# Mutating a helical minibinder against a hemerythrin-like protein

The starting design was a minibinder of 71 residues that lay with its first and third helices against a hemerythrin-like domain-containing protein from a Gammaproteobacteria bacterium. All structures and binding effects described here were computed, and none was tested experimentally.

Target sequence: MKRSPELIPLSKEHHESLVLAKKCQRIAAAGKHGDIELLCQQIVRTFSGKWEQHFRSEETGIFLLAEAHGGEMAILCGQLREEHDRLREIHRAMKGGDCSGLNAFGELLQTHTRKEERELFPLLEASFSDEQLLLATAKHKKQKGDATNVIKLSLTSCLL

Starting binder: NKMSDDEVLDELITVLLMRMIAKRMAKRYGINIRDFKRKIRKKLKSLARKTDDPEIKELIREALKKVDRMQ

Modelled complex:
């Protein structure tokens, strides 16, 4: 099934998460302390500007849709929010110099990302219109004028 | 005191999303819709004070009209 256009920017970021997750698991399994330290430092450098922004955008966007929908989707969303908090916790330990959680970070990021792509996204696509998804994903837009255009569309549409 | 234009627009998007889902949230979680409406309205007025951009202020005024018509 083809991914809804509104979710494609998130799915592209999720591809990047899966690449990182697999690298974390591979580097941790090889056990070379220098390589573990280098990847840990890469995660520390990029987490606040990339993964924290991604998590917050979901938490103030599509996760609100999931909670409003209720049922299976809301339960799934609760699990996903807890996983965000666990990833933040491992990152805080890395930031303080503790890289022993590299494999756990990779495993959690992988299962978390797959859960969003394979379980949450199909439920969102089945339950919400493209216009509703557009509003819920607007913060993932890359171009400056896009946020204003989504707001104007929402203000003139029947959704509100 | 001031927010960047991007930060204001992101907050406005969140408010519009909350307005869109308000009835479902009230029904499922027992949230009082009138209290929810009041909180959204207060947030929009605060955002209007945090930007100098007249186009963004106008978007916020239009959002306030939509919230005022919410039942």

Helix 1 supplied most of the interface. Its L9, L12, I13 and L16 gathered around target I151, while its L17 reached target L135, A136 and the helix bearing L64 and L65. Farther along, binder R19 and R28 hydrogen-bonded to the target backbone. From helix 3, L59 rested on target I151 and K152, and E55 formed a salt bridge with that lysine.

## D10R, L16E and R19P

When introduced together, D10R, L16E and R19P severely impaired predicted binding, and the starting design was kept. The variant could not be placed reliably on the target. Plausibly, glutamate put a charge where leucine had met nonpolar target L135, I151 and L155, and proline disturbed helix 1. Arginine may also have been repelled by target K139.

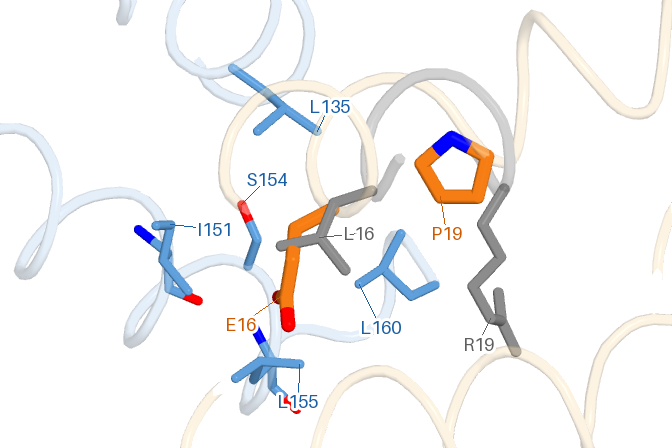
L16E and R19P overlaid on the earlier pose, with old side chains gray, new ones orange, and target L135, I151, L155 and L160 blue. The close-ups each come from a single predicted structure, whose polar contacts are dashed; the discussion ignores those that don't recur across predictions.

## L9V, L16W and L17M

The next variant carried L9V, L16W and L17M, and modeled binding dropped sharply. Methionine kept the partners of binder L17, but valine lost target A147 and tryptophan lost target I151. The large indole may have fitted poorly in a space suited to leucine, although its effect was not isolated.

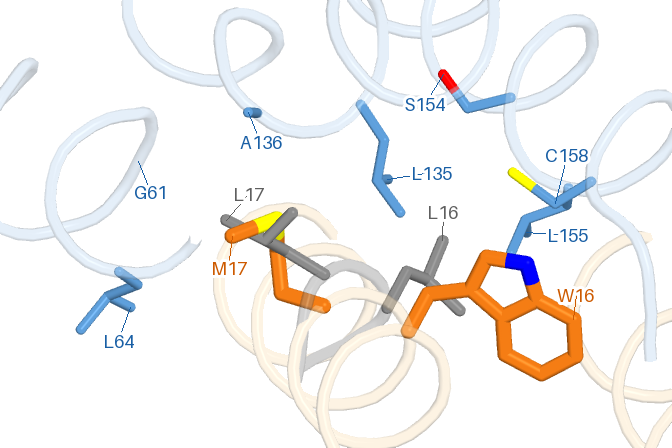
L17M and L16W among target G61, L64, L135, A136 and L155.

## R19M, R24I and R28Q

With R19M, R24I and R28Q, predicted engagement improved, and this variant became the working design. Methionine stayed on target L160 without arginine's hydrogen bond, isoleucine stayed on target A68, and glutamine kept the bond to the backbone of target H69. Binder K23 gained bonds to the backbone of target C158 and L160. Uncharged side chains may have suited these largely nonpolar partners because they shed water more easily than arginine.

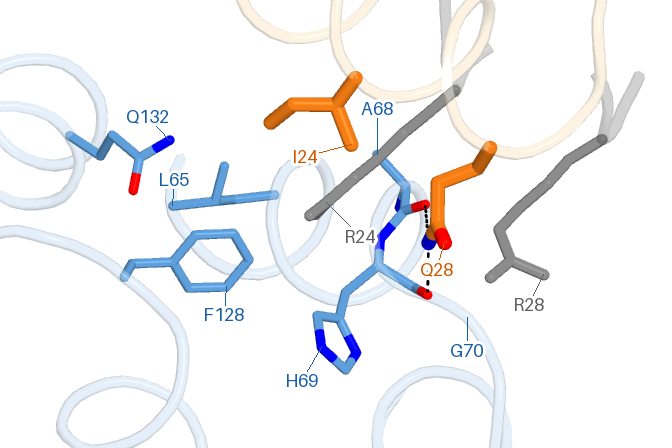
R28Q and R24I near target L65, A68, H69 and G70, with the old binder laid onto the new pose.

## Q28K and M70L

Predicted binding under Q28K and M70L was essentially preserved, and neither was carried forward. Lysine bonded to the backbone of target H69 just as glutamine had, so a positive charge seemed acceptable here. Leucine, in the binder's terminal loop, only grazed target L160.

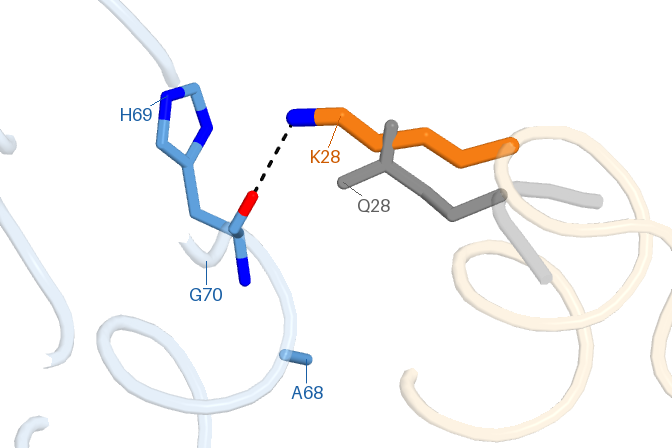
Q28K beside target A68, H69 and G70.

## L12V, L17E and E55H

Following L12V, L17E and E55H, the binder was expected to bind less tightly. Valine still met target I151, but histidine gave up the salt bridge to target K152. Glutamate sat against target L135 and A136, which offered nothing to offset its charge. Either change in charge could have contributed to the loss.

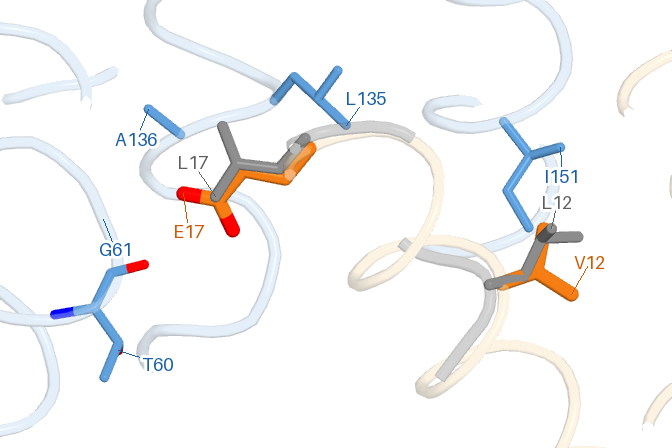
L17E and L12V with target L135, A136 and I151.

## K23R and Y29H

Introducing K23R and Y29H had no clear effect on predicted binding, so the working design stood. Arginine kept the backbone bond to target L160 but lost the one to C158. Histidine bonded to the backbone of target A68, which tyrosine had only brushed. These small exchanges may have balanced out or simply mattered little.

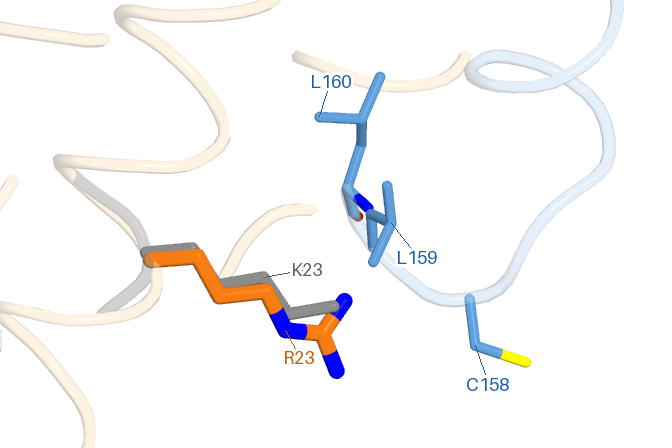
K23R next to target C158, L159 and L160.

## K2Y and K39E

When K2Y and K39E were tried, modeled binding held steady, and they were not retained. Position 2 lay in the binder's opening loop and position 39 in helix 2. Neither had lasting contact with the target before or after, which probably explained why even a charge reversal was tolerated.

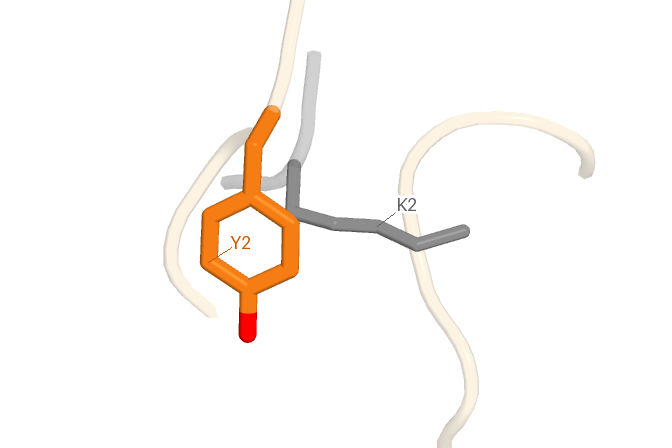
K2Y, with no target residue near enough to be drawn.

## I13L and M19Y

The pair I13L and M19Y reduced predicted engagement relative to the working design. Leucine traded target K139 for V150, suggesting that side-chain branching mattered even at equal size. Tyrosine remained on target L160, but nearby binder K23 lost its bond to target C158. Either mutation could have been responsible.

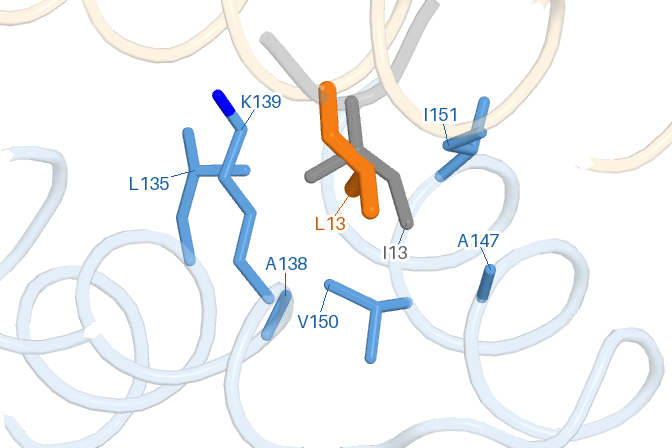
I13L among target A138, K139, A147, V150 and I151.

## K45R, E62Q and K66A

Under K45R, E62Q and K66A, computed binding was about the same, and the working design was unchanged. Binder position 45 stayed clear of the interface, and glutamine rested on target L155 as glutamate had. Alanine lost lysine's packing and backbone bond to target L155, so those interactions appeared dispensable.

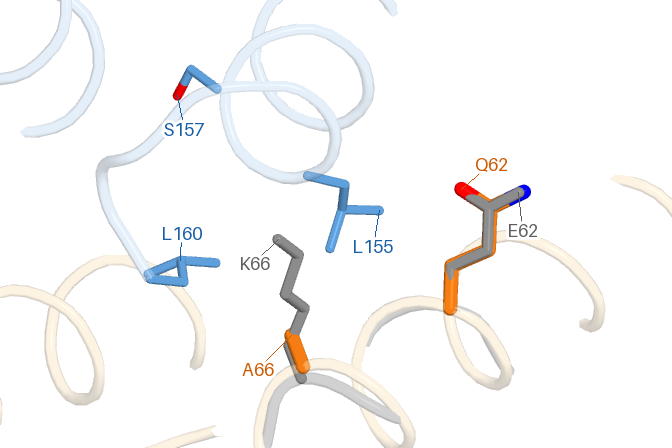
K66A and E62Q beside target L155, S157 and L160.

## D10W, L12F and M20Y

After D10W, L12F and M20Y, the binder was predicted to hold the target far less tightly. Tryptophan spread over target A138, K139, K142 and A147, phenylalanine stayed on target I151, and tyrosine hydrogen-bonded to target Q132 while losing L135. The contacts did not explain so large a loss, though the added rings may have kept helix 1 from seating closely.

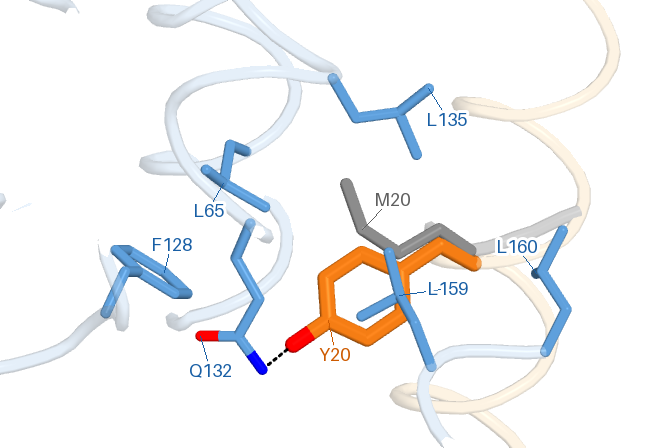
M20Y among target L65, F128, Q132, L135 and L159.

## L16F and E62K

Placed in the working design, L16F and E62K impaired predicted binding. Phenylalanine left target I151 and L160 for L155 and L159, and lysine moved from target L155 to L159. Binder L12 also lost target I151, and binder L9 and I13 lost target A147. New salt bridges elsewhere apparently could not make up for this altered packing.

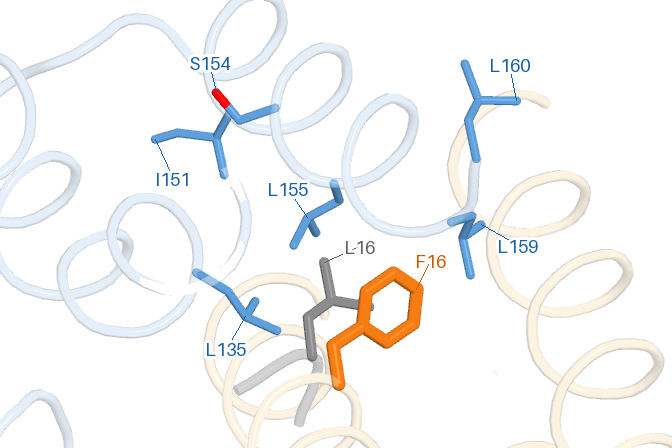
L16F with target L135, I151, L155 and L159.

## D10H, L16V and L59I

Another variant combined D10H, L16V and L59I, and modeled binding fell. Histidine leaned on target K139, and isoleucine exchanged target L155 for T148. Valine no longer reached target I151, a contact that the larger aromatic residues at binder position 16 had also lost. This suggested a need for leucine's shape as well as its nonpolar character.

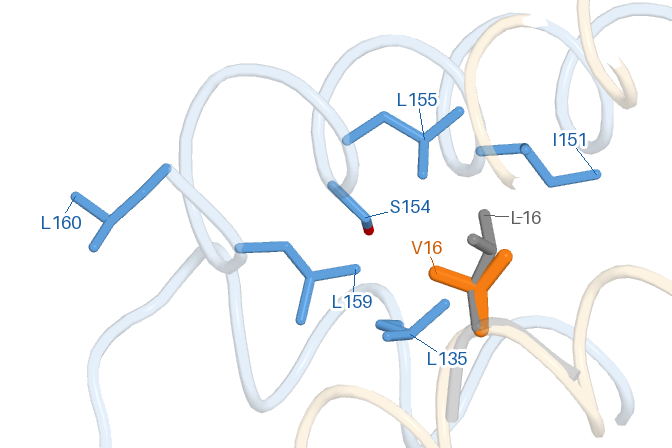
L16V near target L135, I151, L155 and L160.

## M19T and L59V

With M19T and L59V, predicted engagement was lower than in the working design. Threonine still touched target L160, but binder L16 no longer did, and valine fell short of target L155. That last contact had also vanished harmlessly with K23R and Y29H, so an overall loss of nonpolar surface seemed the likelier cause.

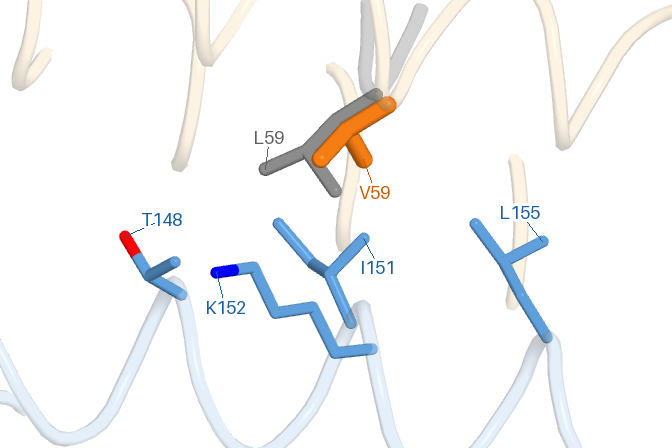
L59V against target T148, I151, K152 and L155.

## L16V, M19F and A63G

Predicted binding under L16V, M19F and A63G was greatly impaired. Valine retained only target L135. Phenylalanine stayed on target L160 while binder K23 lost its bond to target C158, as had happened with M19Y. Glycine changed little at the interface, but its flexibility may have destabilized helix 3.

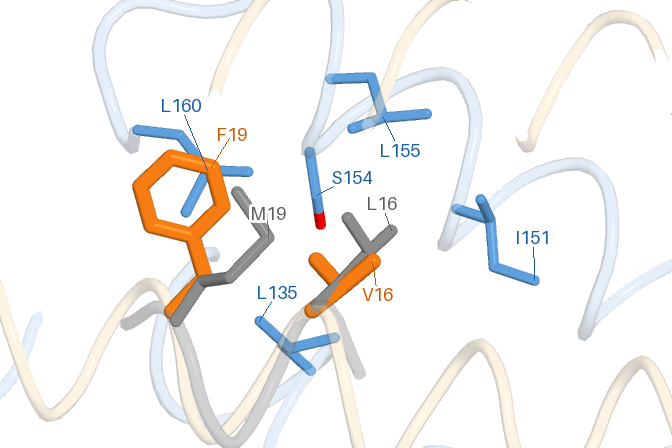
L16V and M19F with target L135, I151, L155 and L160.

## D6M and L17I

Following D6M and L17I, the binder was expected to bind more tightly, and both mutations joined the working design. Aspartate had made no lasting contact, whereas methionine lay along target K142, Q143 and K144, probably using the hydrocarbon portions of those polar side chains. Isoleucine kept leucine's contacts with target L135 and A136. The extended interface offered a likely explanation, but neither mutation was tested alone.

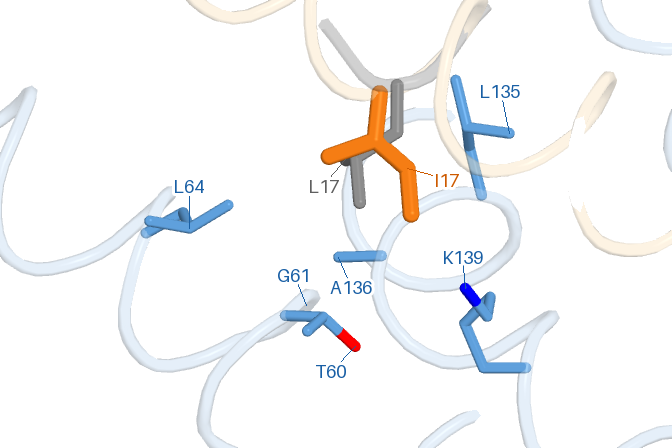
L17I among target G61, L64, L135, A136 and K139.

## E7R and Y29H

Added to the new working design, E7R and Y29H made little difference to predicted binding and were left out. Binder position 7 stayed off the target with either charge. Histidine lost only tyrosine's glancing contact with target A68 and H69, and the backbone bond it had formed earlier did not recur.

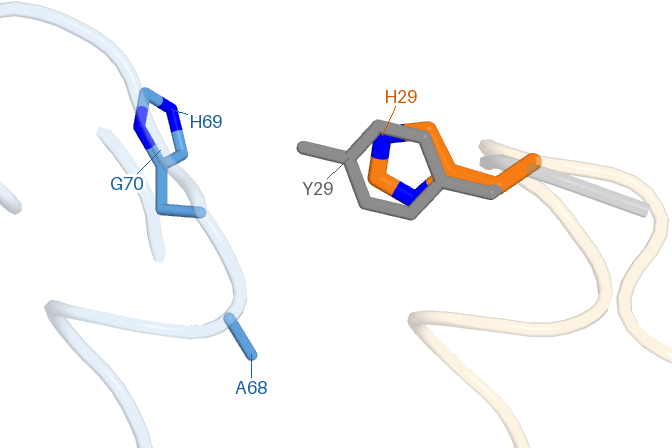
Y29H near target A68, H69 and G70.

## E11G and K23R

E11G and K23R were tried together, and modeled binding stayed level, so neither was adopted. Binder position 11 had no steady partner on the target, and helix 1 seemed to tolerate glycine there. Arginine kept the backbone bond to target C158 and added packing and a backbone bond with target L159, without evident net benefit.

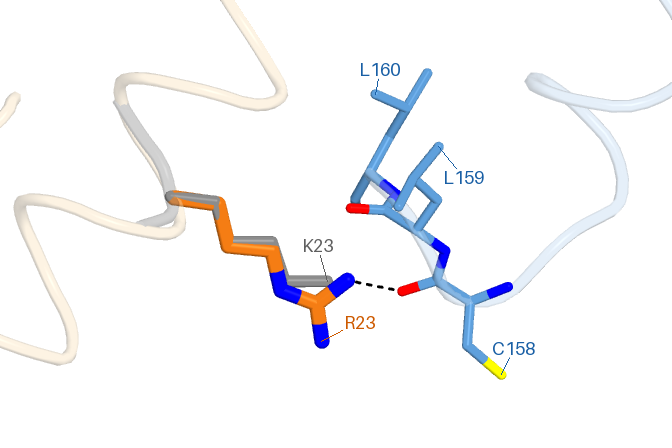
K23R alongside target C158, L159 and L160.

## The resulting design

The best design overall carried D6M, L17I, R19M, R24I and R28Q. Its predicted binding was far better than that of the starting design, and its interface was modeled with confidence.

Final binder: NKMSDMEVLDELITVLIMMMIAKIMAKQYGINIRDFKRKIRKKLKSLARKTDDPEIKELIREALKKVDRMQ

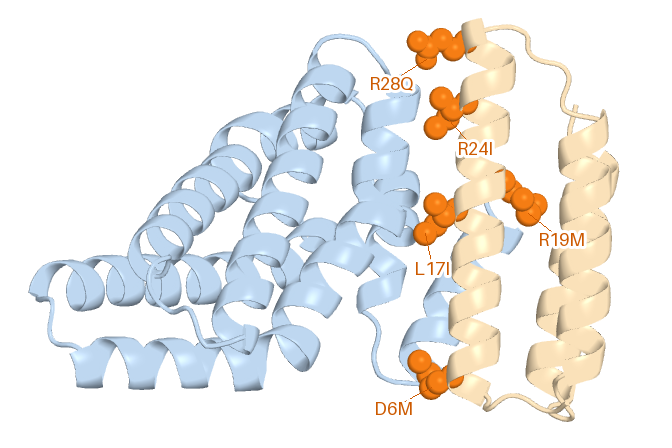
The whole final complex, with the target pale blue, the binder pale orange and the side chains that differ from the start as orange spheres.

## What this target wants from a binder

The predictions favored a helix with medium-sized aliphatic side chains against target L135, A136 and I151. Binder L9, L12, I13, L16 and I17 formed that face, supported by L59 from helix 3. Because mutations always came in groups, each positional preference remained an inference. The best supported was leucine at binder position 16, since every variant that made it smaller, aromatic or charged fared worse.

Around this core, the favored binder had methionine at position 6 along target K142 to K144, at 19 on target L160, and at 20 near target Q132 and L135, together with isoleucine at 24. Hydrogen-bond donors served at binder positions 23 (lysine or arginine) and 28 (glutamine or lysine). Binder D5, D10, D53 and E55 supplied acidic partners for target K139, K144 and K152, while positions away from the interface tolerated varied changes without gain.

The predictions argued against glutamate at binder positions 16 and 17, proline within helix 1, aromatic rings at 10, 12, 16, 19 and 20, and shorter side chains in the nonpolar core. Extra contacts alone were a poor guide, and the favored designs kept the close aliphatic fit while adding nonpolar side chains at its edges.